# Editing a minibinder against an anti-sigma factor antagonist

The target is an anti-sigma factor antagonist from a Phycisphaerae bacterium.

Target sequence, possibly a single domain: MSIRVVRADERLSHVALSGQLTQLGVERAMGEFLTHTAKRGVDTIVELTEVTFLASAGLGLLASVRKQLKRTGAKMVLLNPSAQVARAIRTSRMDILFPITDNLDQALAALGID

Starting binder sequence: SSLLERLADLLNTVYIEYILYEEEGHSEKKLEKYKKKVKKKVDKLKKKVKEALKKINSEKKTKYYNELIKMIEKYISD

Predicted complex (target, then binder):
């Protein structure tokens, strides 16, 4: 699991994840992920374009960040999961927690950012 | 997969089930009853994780698993 910061300003955190969001991947990168998302406390895009696998540890981490952001009124959206990853989200029913968007324009619109 | 990895998977699964239950709009009475049940499961898993961590002399894994459990406990208590 690797993390790339695409945008970080007063209005938006855009973080792109890559690789496998498994227990081991989350163990290695949870602190860095939290630093760029929950700890910034602003509207957040988590981009899944290069994510190849999503397990319970990854889902748990995403849900935890969402709850933390919600405390400050910030929203979280998911961007561009593969069909396999999107299916994992829907099968686990976690799609009720975060909007899944197909492109940046949709993600920004879901957050109300023009 | 190691015993720690299996325990972490169980923790995350219990946690995800709680998160979904919370979001599904159940009554406050049902949510509080379920929350008590989940807290007991997390407490049991926490104990097993601590026992497994004593067998592994790793400060990095101990810090991570303590942080994971603390985050889950905070979510459920809120």
């Amino acid at each position: 699991m690797s993390i790339r910061v695409v945008r970080a300003d007063e209005r938006l955190s855009h973080v792109a994840l890559s690789g496998q969001l498994t227990q081991l991947g989350v163990e290695r990168a949870m602190g860095e992920f939290l630093t760029h998302t929950a700890k910034r406390g602003v509207d957040t895009i988590v981009e899944l374009t290069e994510v190849t696998f999503l397990a319970s540890a990854g889902l748990g981490l995403l849900a935890s960040v969402r709850k933390q952001l919600k405390r400050t009124g910030a929203k979280m959206v998911l961007l561009n999961p593969s069909a396999q990853v999107a299916r994992a989200i829907r099968t686990s029913r976690m799609d009720i927690l975060f909007p899944i968007t197909d492109n940046l324009d949709q993600a920004l619109a879901a957050l109300g950012i023009d | 997969s190691s015993l720690l990895e299996r325990l972490a998977d169980l923790l995350n699964t219990v946690y995800i089930e709680y998160i979904l239950y919370e979001e599904e709009g159940h009554s406050e009475k049902k949510l509080e009853k379920y929350k008590k049940k989940v807290k007991k499961k997390v407490d049991k898993l926490k104990k097993k994780v601590k026992e497994a961590l004593k067998k592994i002399n790793s400060e990095k894994k101990t810090k991570y698993y303590n942080e994971l459990i603390k985050m889950i406990e905070k979510y459920i208590s809120d």

All structures and binding effects here are computed predictions, and none is an experimental measurement.

Step 1. The first edit puts tryptophan in place of the binder's Tyr64, which lies against the target's Gln23, Val26, Glu27 and Met30 and hydrogen-bonds to Gln23. Predicted binding is weaker, so the starting design remains the parent sequence, the one each step builds on. Tryptophan keeps Val26 and Glu27 and hydrogen-bonds to the latter, but loses Gln23 and Met30. Its double ring may fit this patch poorly.

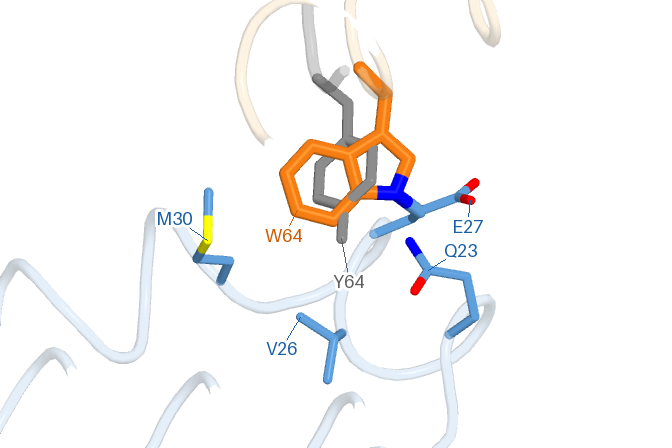
Tryptophan (orange) in place of Tyr64 (gray), with the target's Gln23, Val26, Glu27 and Met30 (blue). Throughout, dashed lines are the polar contacts of just the one model drawn; the discussion ignores those that don't recur across predictions.

Step 2. Aspartate replaces both Asn12, which hydrogen-bonds to the target's Gln23 and touches Ser56 and Ala57, and Glu23, which forms a salt bridge with the target's Arg66 and rests on Leu97. The pair is predicted to be harmful and is dropped. Asp23 keeps both partners and adds Lys70, while Asp12 retains only Ser56. Lost contacts around position 12 may be responsible, though the edits are not tested separately.

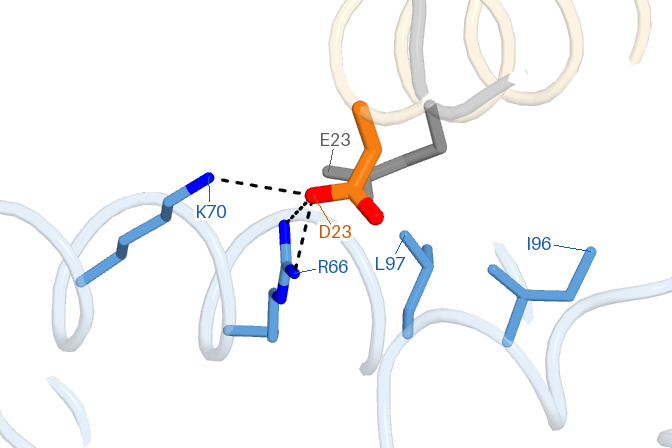
Aspartate in place of Glu23, with the target's Arg66, Lys70, Ile96 and Leu97.

Step 3. Phenylalanine goes in place of Leu20, methionine in place of Glu22 and asparagine in place of Glu23. The leucine sits against the target's Arg93, Met94 and Ile96, and the glutamates pair with its Lys67 and Arg66, respectively. The variant is far inferior by the score and is discarded. No reliable bound arrangement emerges, so lost charges and crowding by the ring are only possible explanations.

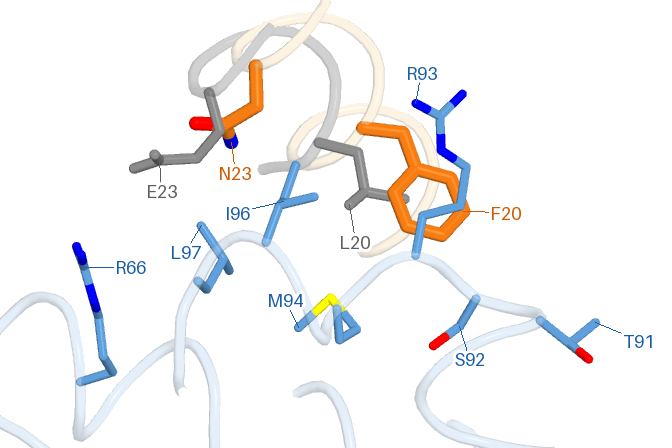
Phenylalanine in place of Leu20 and asparagine in place of Glu23, near the target's Arg66, Arg93, Met94 and Ile96.

Step 4. This step tries phenylalanine in place of Thr13, which grazes the target's Ser56, and isoleucine in place of Leu20, which contacts its Arg93, Met94 and Ile96. Predicted binding is stronger, and both edits enter the parent sequence. Phe13 settles against Ser56, and Ile20 keeps the leucine's partners. The binder's Ile16 also reaches the target's Met94, suggesting a snugger helix, though neither edit can be credited alone.

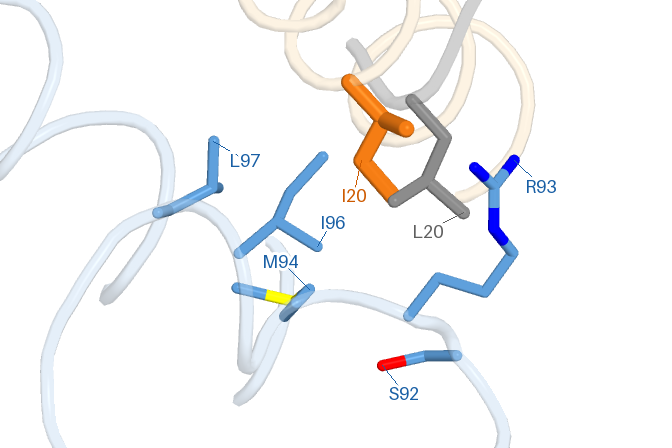
Isoleucine in place of Leu20, with the target's Arg93, Met94 and Ile96.

Step 5. Histidine replaces Asn12, which touches the target's Ser56, and serine replaces Glu23, which now pairs with the target's Arg66 and Lys70 and lies across Ile96 and Leu97. The edits are predicted to destabilize the complex and are not kept. His12 adds contact with Ala57, but Ser23 hardly reaches the target. A short, neutral side chain cannot supply the glutamate's salt bridges, which plausibly contributes.

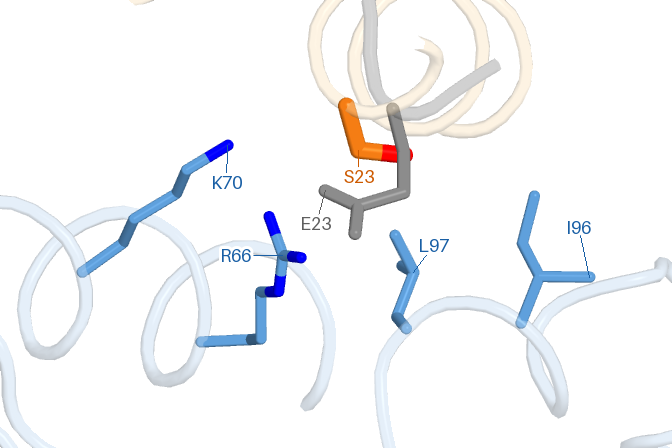
Serine in place of Glu23, with the target's Arg66, Lys70, Ile96 and Leu97.

Step 6. Here leucine stands in place of Ile16, which nestles against the target's Leu59, Gly60 and Met94, and asparagine in place of Tyr65, which skims its Gln23 and Glu27. The result is inferior by the score, and the parent sequence stands. Leu16 keeps the same partners, but the binder's Ile20 loses the target's Met94, and its Lys61 loses a salt bridge to Glu27. Either edit might shift the helices.

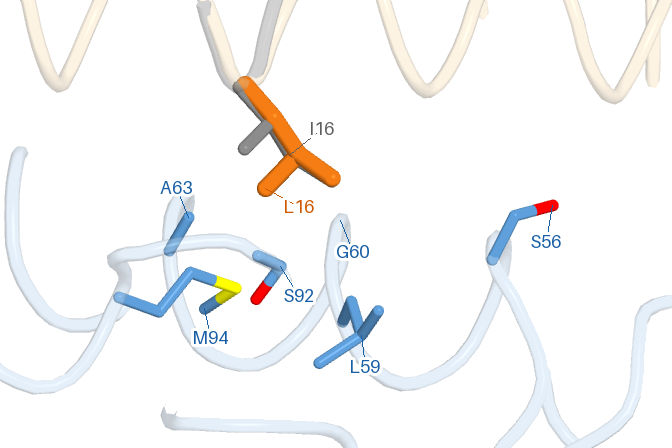
Leucine in place of Ile16, with the target's Leu59, Gly60 and Met94.

Step 7. Valine takes the place of Ala8, which brushes the target's Gln23, and aspartate that of Glu22, which pairs with its Lys67. The combination is predicted to be harmless but offers no clear gain, so it is left behind. Val8 meets Gln23 more fully, and Asp22 preserves the salt bridge. Charge may matter more than length at position 22.

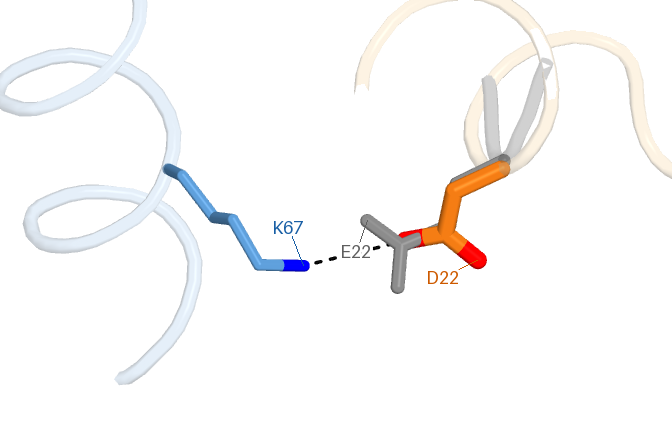
Aspartate in place of Glu22, with the target's Lys67.

Step 8. The edits are histidine in place of Ala8, at the fringe of the target's Gln23, and asparagine in place of Lys61, the salt-bridge partner of its Glu27. Predicted binding is about the same, and neither is adopted. His8 leans on Gln23 and Ala57, while Asn61 gives up the salt bridge. The binder's Lys60 now touches Glu27, so gains and losses may cancel.

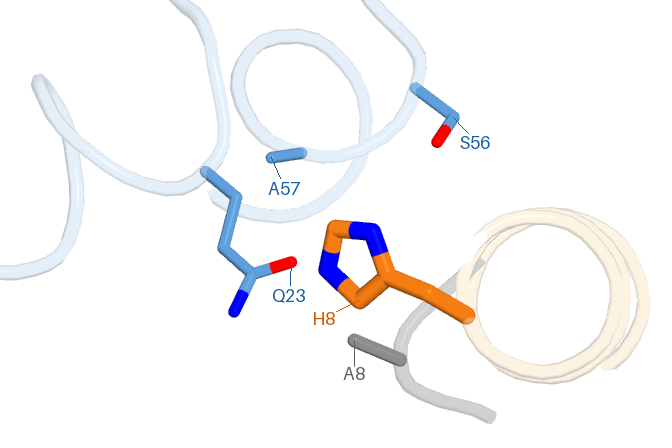
Histidine in place of Ala8, with the target's Gln23, Ser56 and Ala57.

Step 9. Glycine replaces Asp9, tyrosine replaces Asn12 and glutamine replaces Lys74. Asp9 hydrogen-bonds to the target's Ser56, Asn12 touches that same serine, and Lys74 sits near the target's like-charged Arg71. Predicted binding is much weaker, and the set is rejected. Tyr12 spreads over Ser56, Ala57 and Gly60, Gly9 loses the hydrogen bond, and Gln74 makes no lasting contact. Glycine's tendency to loosen helices, or tyrosine's bulk, could outweigh any relief from repulsion.

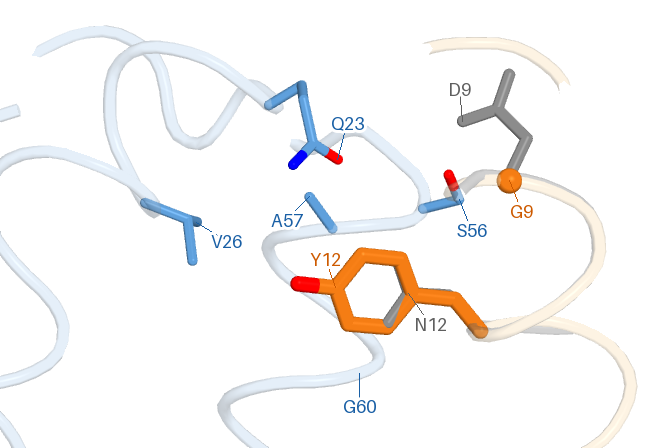
Tyrosine in place of Asn12 and glycine in place of Asp9, with the target's Gln23, Ser56, Ala57 and Gly60.

Step 10. Phenylalanine goes in place of Tyr64, which hydrogen-bonds to the target's Gln23 and covers Val26, Glu27 and Met30. The edit is predicted to be helpful and joins the parent sequence. The ring keeps those last three partners but releases Gln23, while the binder's Asn12 gains hydrogen bonds to the target's Gln23 and Ser56. Taken with step 1, this suggests that a compact ring suits the patch and the hydroxyl is dispensable.

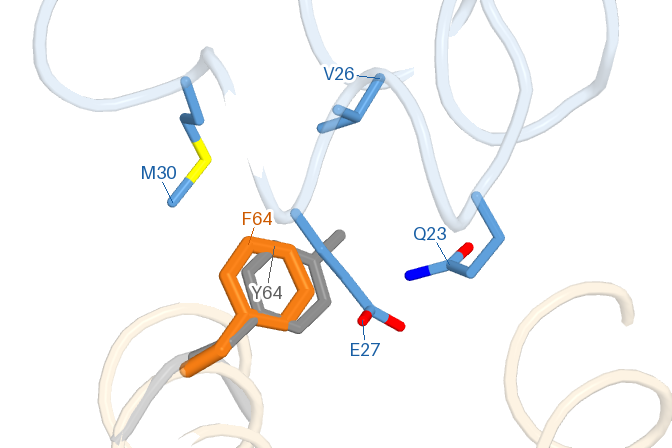
Phenylalanine in place of Tyr64, with the target's Gln23, Val26, Glu27 and Met30.

Step 11. Methionine replaces Glu23, alanine replaces Glu24 and leucine replaces Phe64. The first glutamate pairs with the target's Arg66 and Lys70, the second with its Arg93, and the ring covers its Val26, Glu27 and Met30. These edits are predicted to destabilize the complex greatly and are abandoned. The binder's placement becomes too uncertain to read contacts, perhaps because both charged and aromatic anchors are removed.

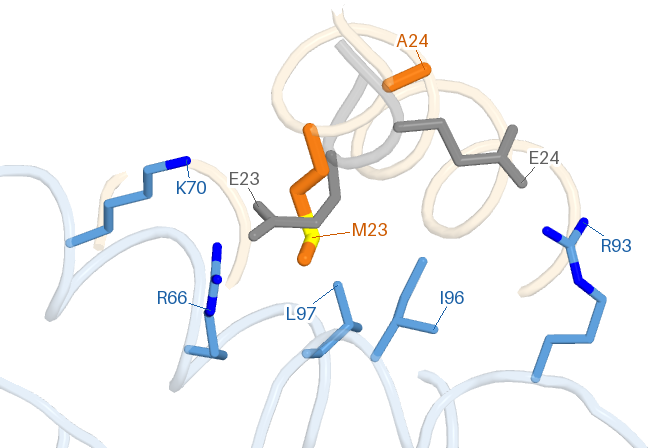
Methionine in place of Glu23 and alanine in place of Glu24, overlaid on the earlier design's pose beside the target's Arg66, Lys70 and Arg93.

Step 12. Isoleucine replaces Val49 and valine replaces Ala52, both away from the interface, while aspartate replaces Tyr75, which contacts the target's Ser64, Lys67 and Gln68. The variant is superior by the score and becomes the parent sequence. Asp75 leaves Gln68, keeps a backbone hydrogen bond to Lys67, hydrogen-bonds to Ser64 and forms a salt bridge with Arg71. An acid should suit this basic surface, but the other edits may also help by firming up the binder's fold.

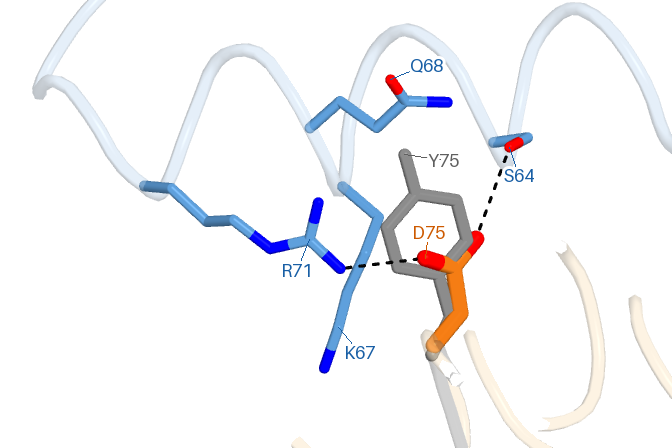
Aspartate in place of Tyr75, with the target's Ser64, Lys67, Gln68 and Arg71.

Step 13. The single edit is glutamine in place of Glu24, which forms a salt bridge with the target's Arg93. It is predicted to be harmless, with no real benefit, and the parent sequence keeps glutamate. Gln24 only brushes Arg93 and Ile96. The lost salt bridge apparently contributes little, as is common for pairs exposed to water.

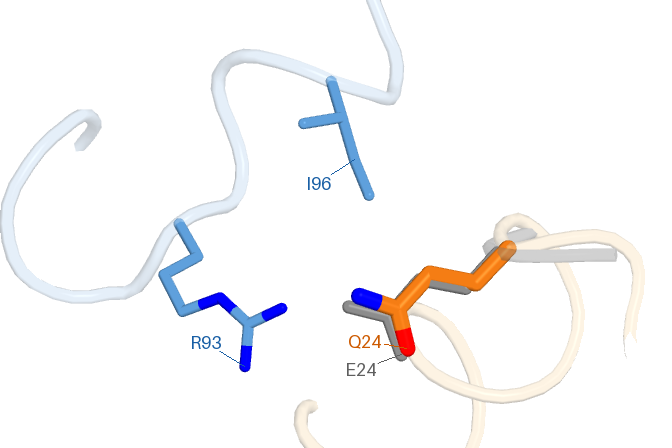
Glutamine in place of Glu24, with the target's Arg93 and Ile96.

Step 14. Leucine goes in place of Glu23, which pairs with the target's Arg66 and Lys70 and rests on Ile96 and Leu97. Predicted binding is weaker, so glutamate stays. Leu23 touches Arg66, Lys70 and Leu97 but forms no salt bridge. Because this edit comes alone, it suggests that nonpolar contact cannot substitute for the charge here.

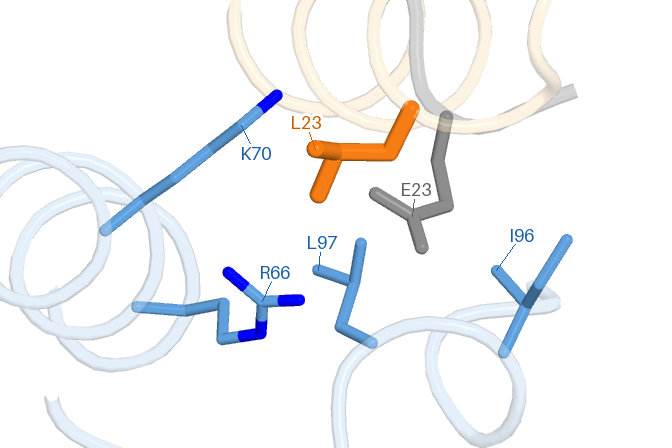
Leucine in place of Glu23, with the target's Arg66, Lys70, Ile96 and Leu97.

Step 15. Glutamine replaces the binder's Lys60, which has no persistent contact with the target. The score is essentially unchanged, and the edit is not carried forward. Gln60 also stays clear of the target, which probably explains the indifference.

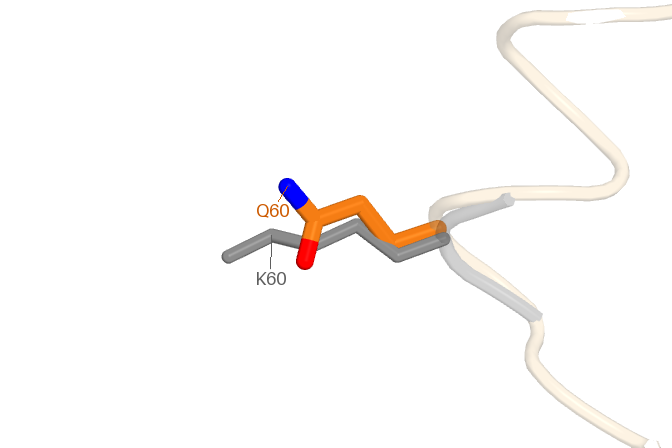
Glutamine in place of Lys60, with no target residue near enough to draw.

Step 16. This step puts glutamate in place of Asp9, methionine in place of Glu22 and aspartate in place of Glu24. The old residues bond with the target's Ser56, Lys67 and Arg93, respectively. Together the edits are predicted to be harmful, and they are set aside. Asp24 keeps its salt bridge, but Glu9 loses the hydrogen bond and Met22 disengages from the target. Either loss could account for the decline.

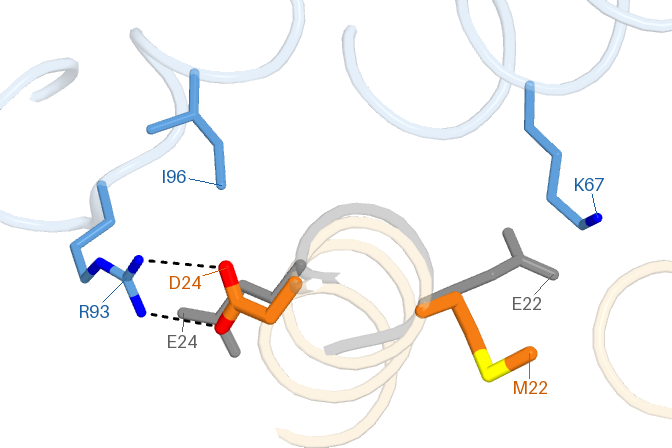
Aspartate in place of Glu24 and methionine in place of Glu22, with the target's Lys67, Arg93 and Ile96.

Step 17. Glutamine replaces Glu23, the partner of the target's Arg66 and Lys70, and tyrosine replaces Met71, which lies against its Leu34 and Ser64. Predicted binding is far weaker, and the parent sequence is retained. The binder's Gln23 offers hydrogen bonds instead of salt bridges, while Tyr71 trades Ser64 for Met30 and Gln68. The lost charge probably matters, and the bulkier ring may add to the cost.

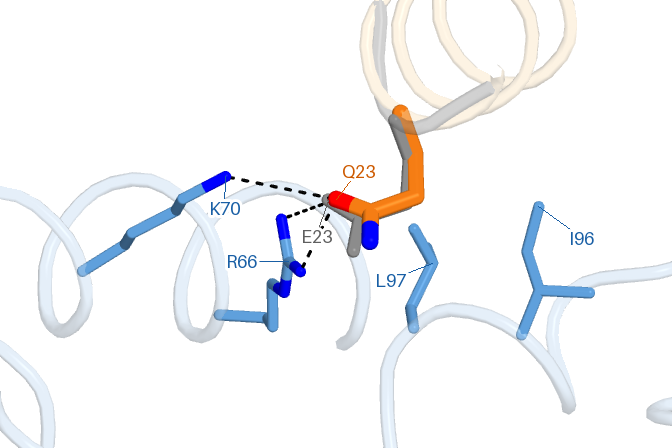
Glutamine in place of Glu23, with the target's Arg66, Lys70, Ile96 and Leu97.

The best design comes from step 12 and carries Phe13, Ile20, Ile49, Val52, Phe64 and Asp75. It is far superior to the start by the score, and its interface is predicted with confidence.

Final binder sequence: SSLLERLADLLNFVYIEYIIYEEEGHSEKKLEKYKKKVKKKVDKLKKKIKEVLKKINSEKKTKFYNELIKMIEKDISD

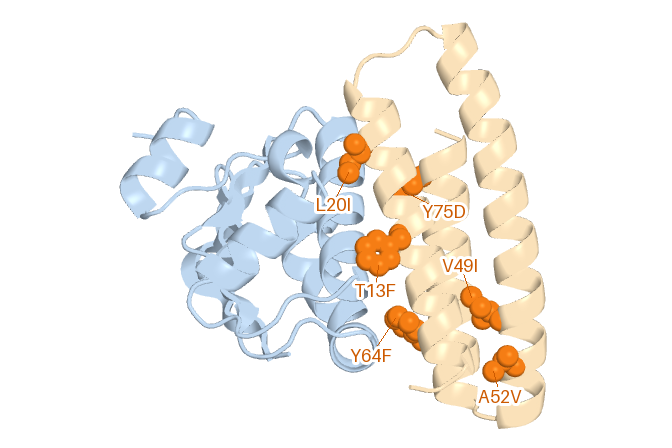
The final complex, with the target pale blue, the binder pale orange and side chains that differ from the start as orange spheres.

The predictions favor a binder whose first and third helices combine compact nonpolar side chains with well-placed acids. Binder Ile16, Ile19 and Ile20 cover the target's Leu59, Met94, Ile96 and Leu97, and phenylalanine at 64 suits its Val26 and Met30 better than tyrosine or tryptophan. Glutamate at 23, facing the target's Arg66 and Lys70, is worth preserving, since every variant replacing it is predicted to bind less well.

With less certainty, because these edits come in groups, the predictions favor acids at binder positions 22 and 75, facing the target's Lys67 and Arg71, along with Asp9, Asn12 and Phe13 around its Ser56. Positions 8, 24, 60 and 61 appear more tolerant. The changes to avoid are removing the charge at 22 or 23, enlarging the ring at 64 and, tentatively, placing bulky rings at 12, 20 or 71.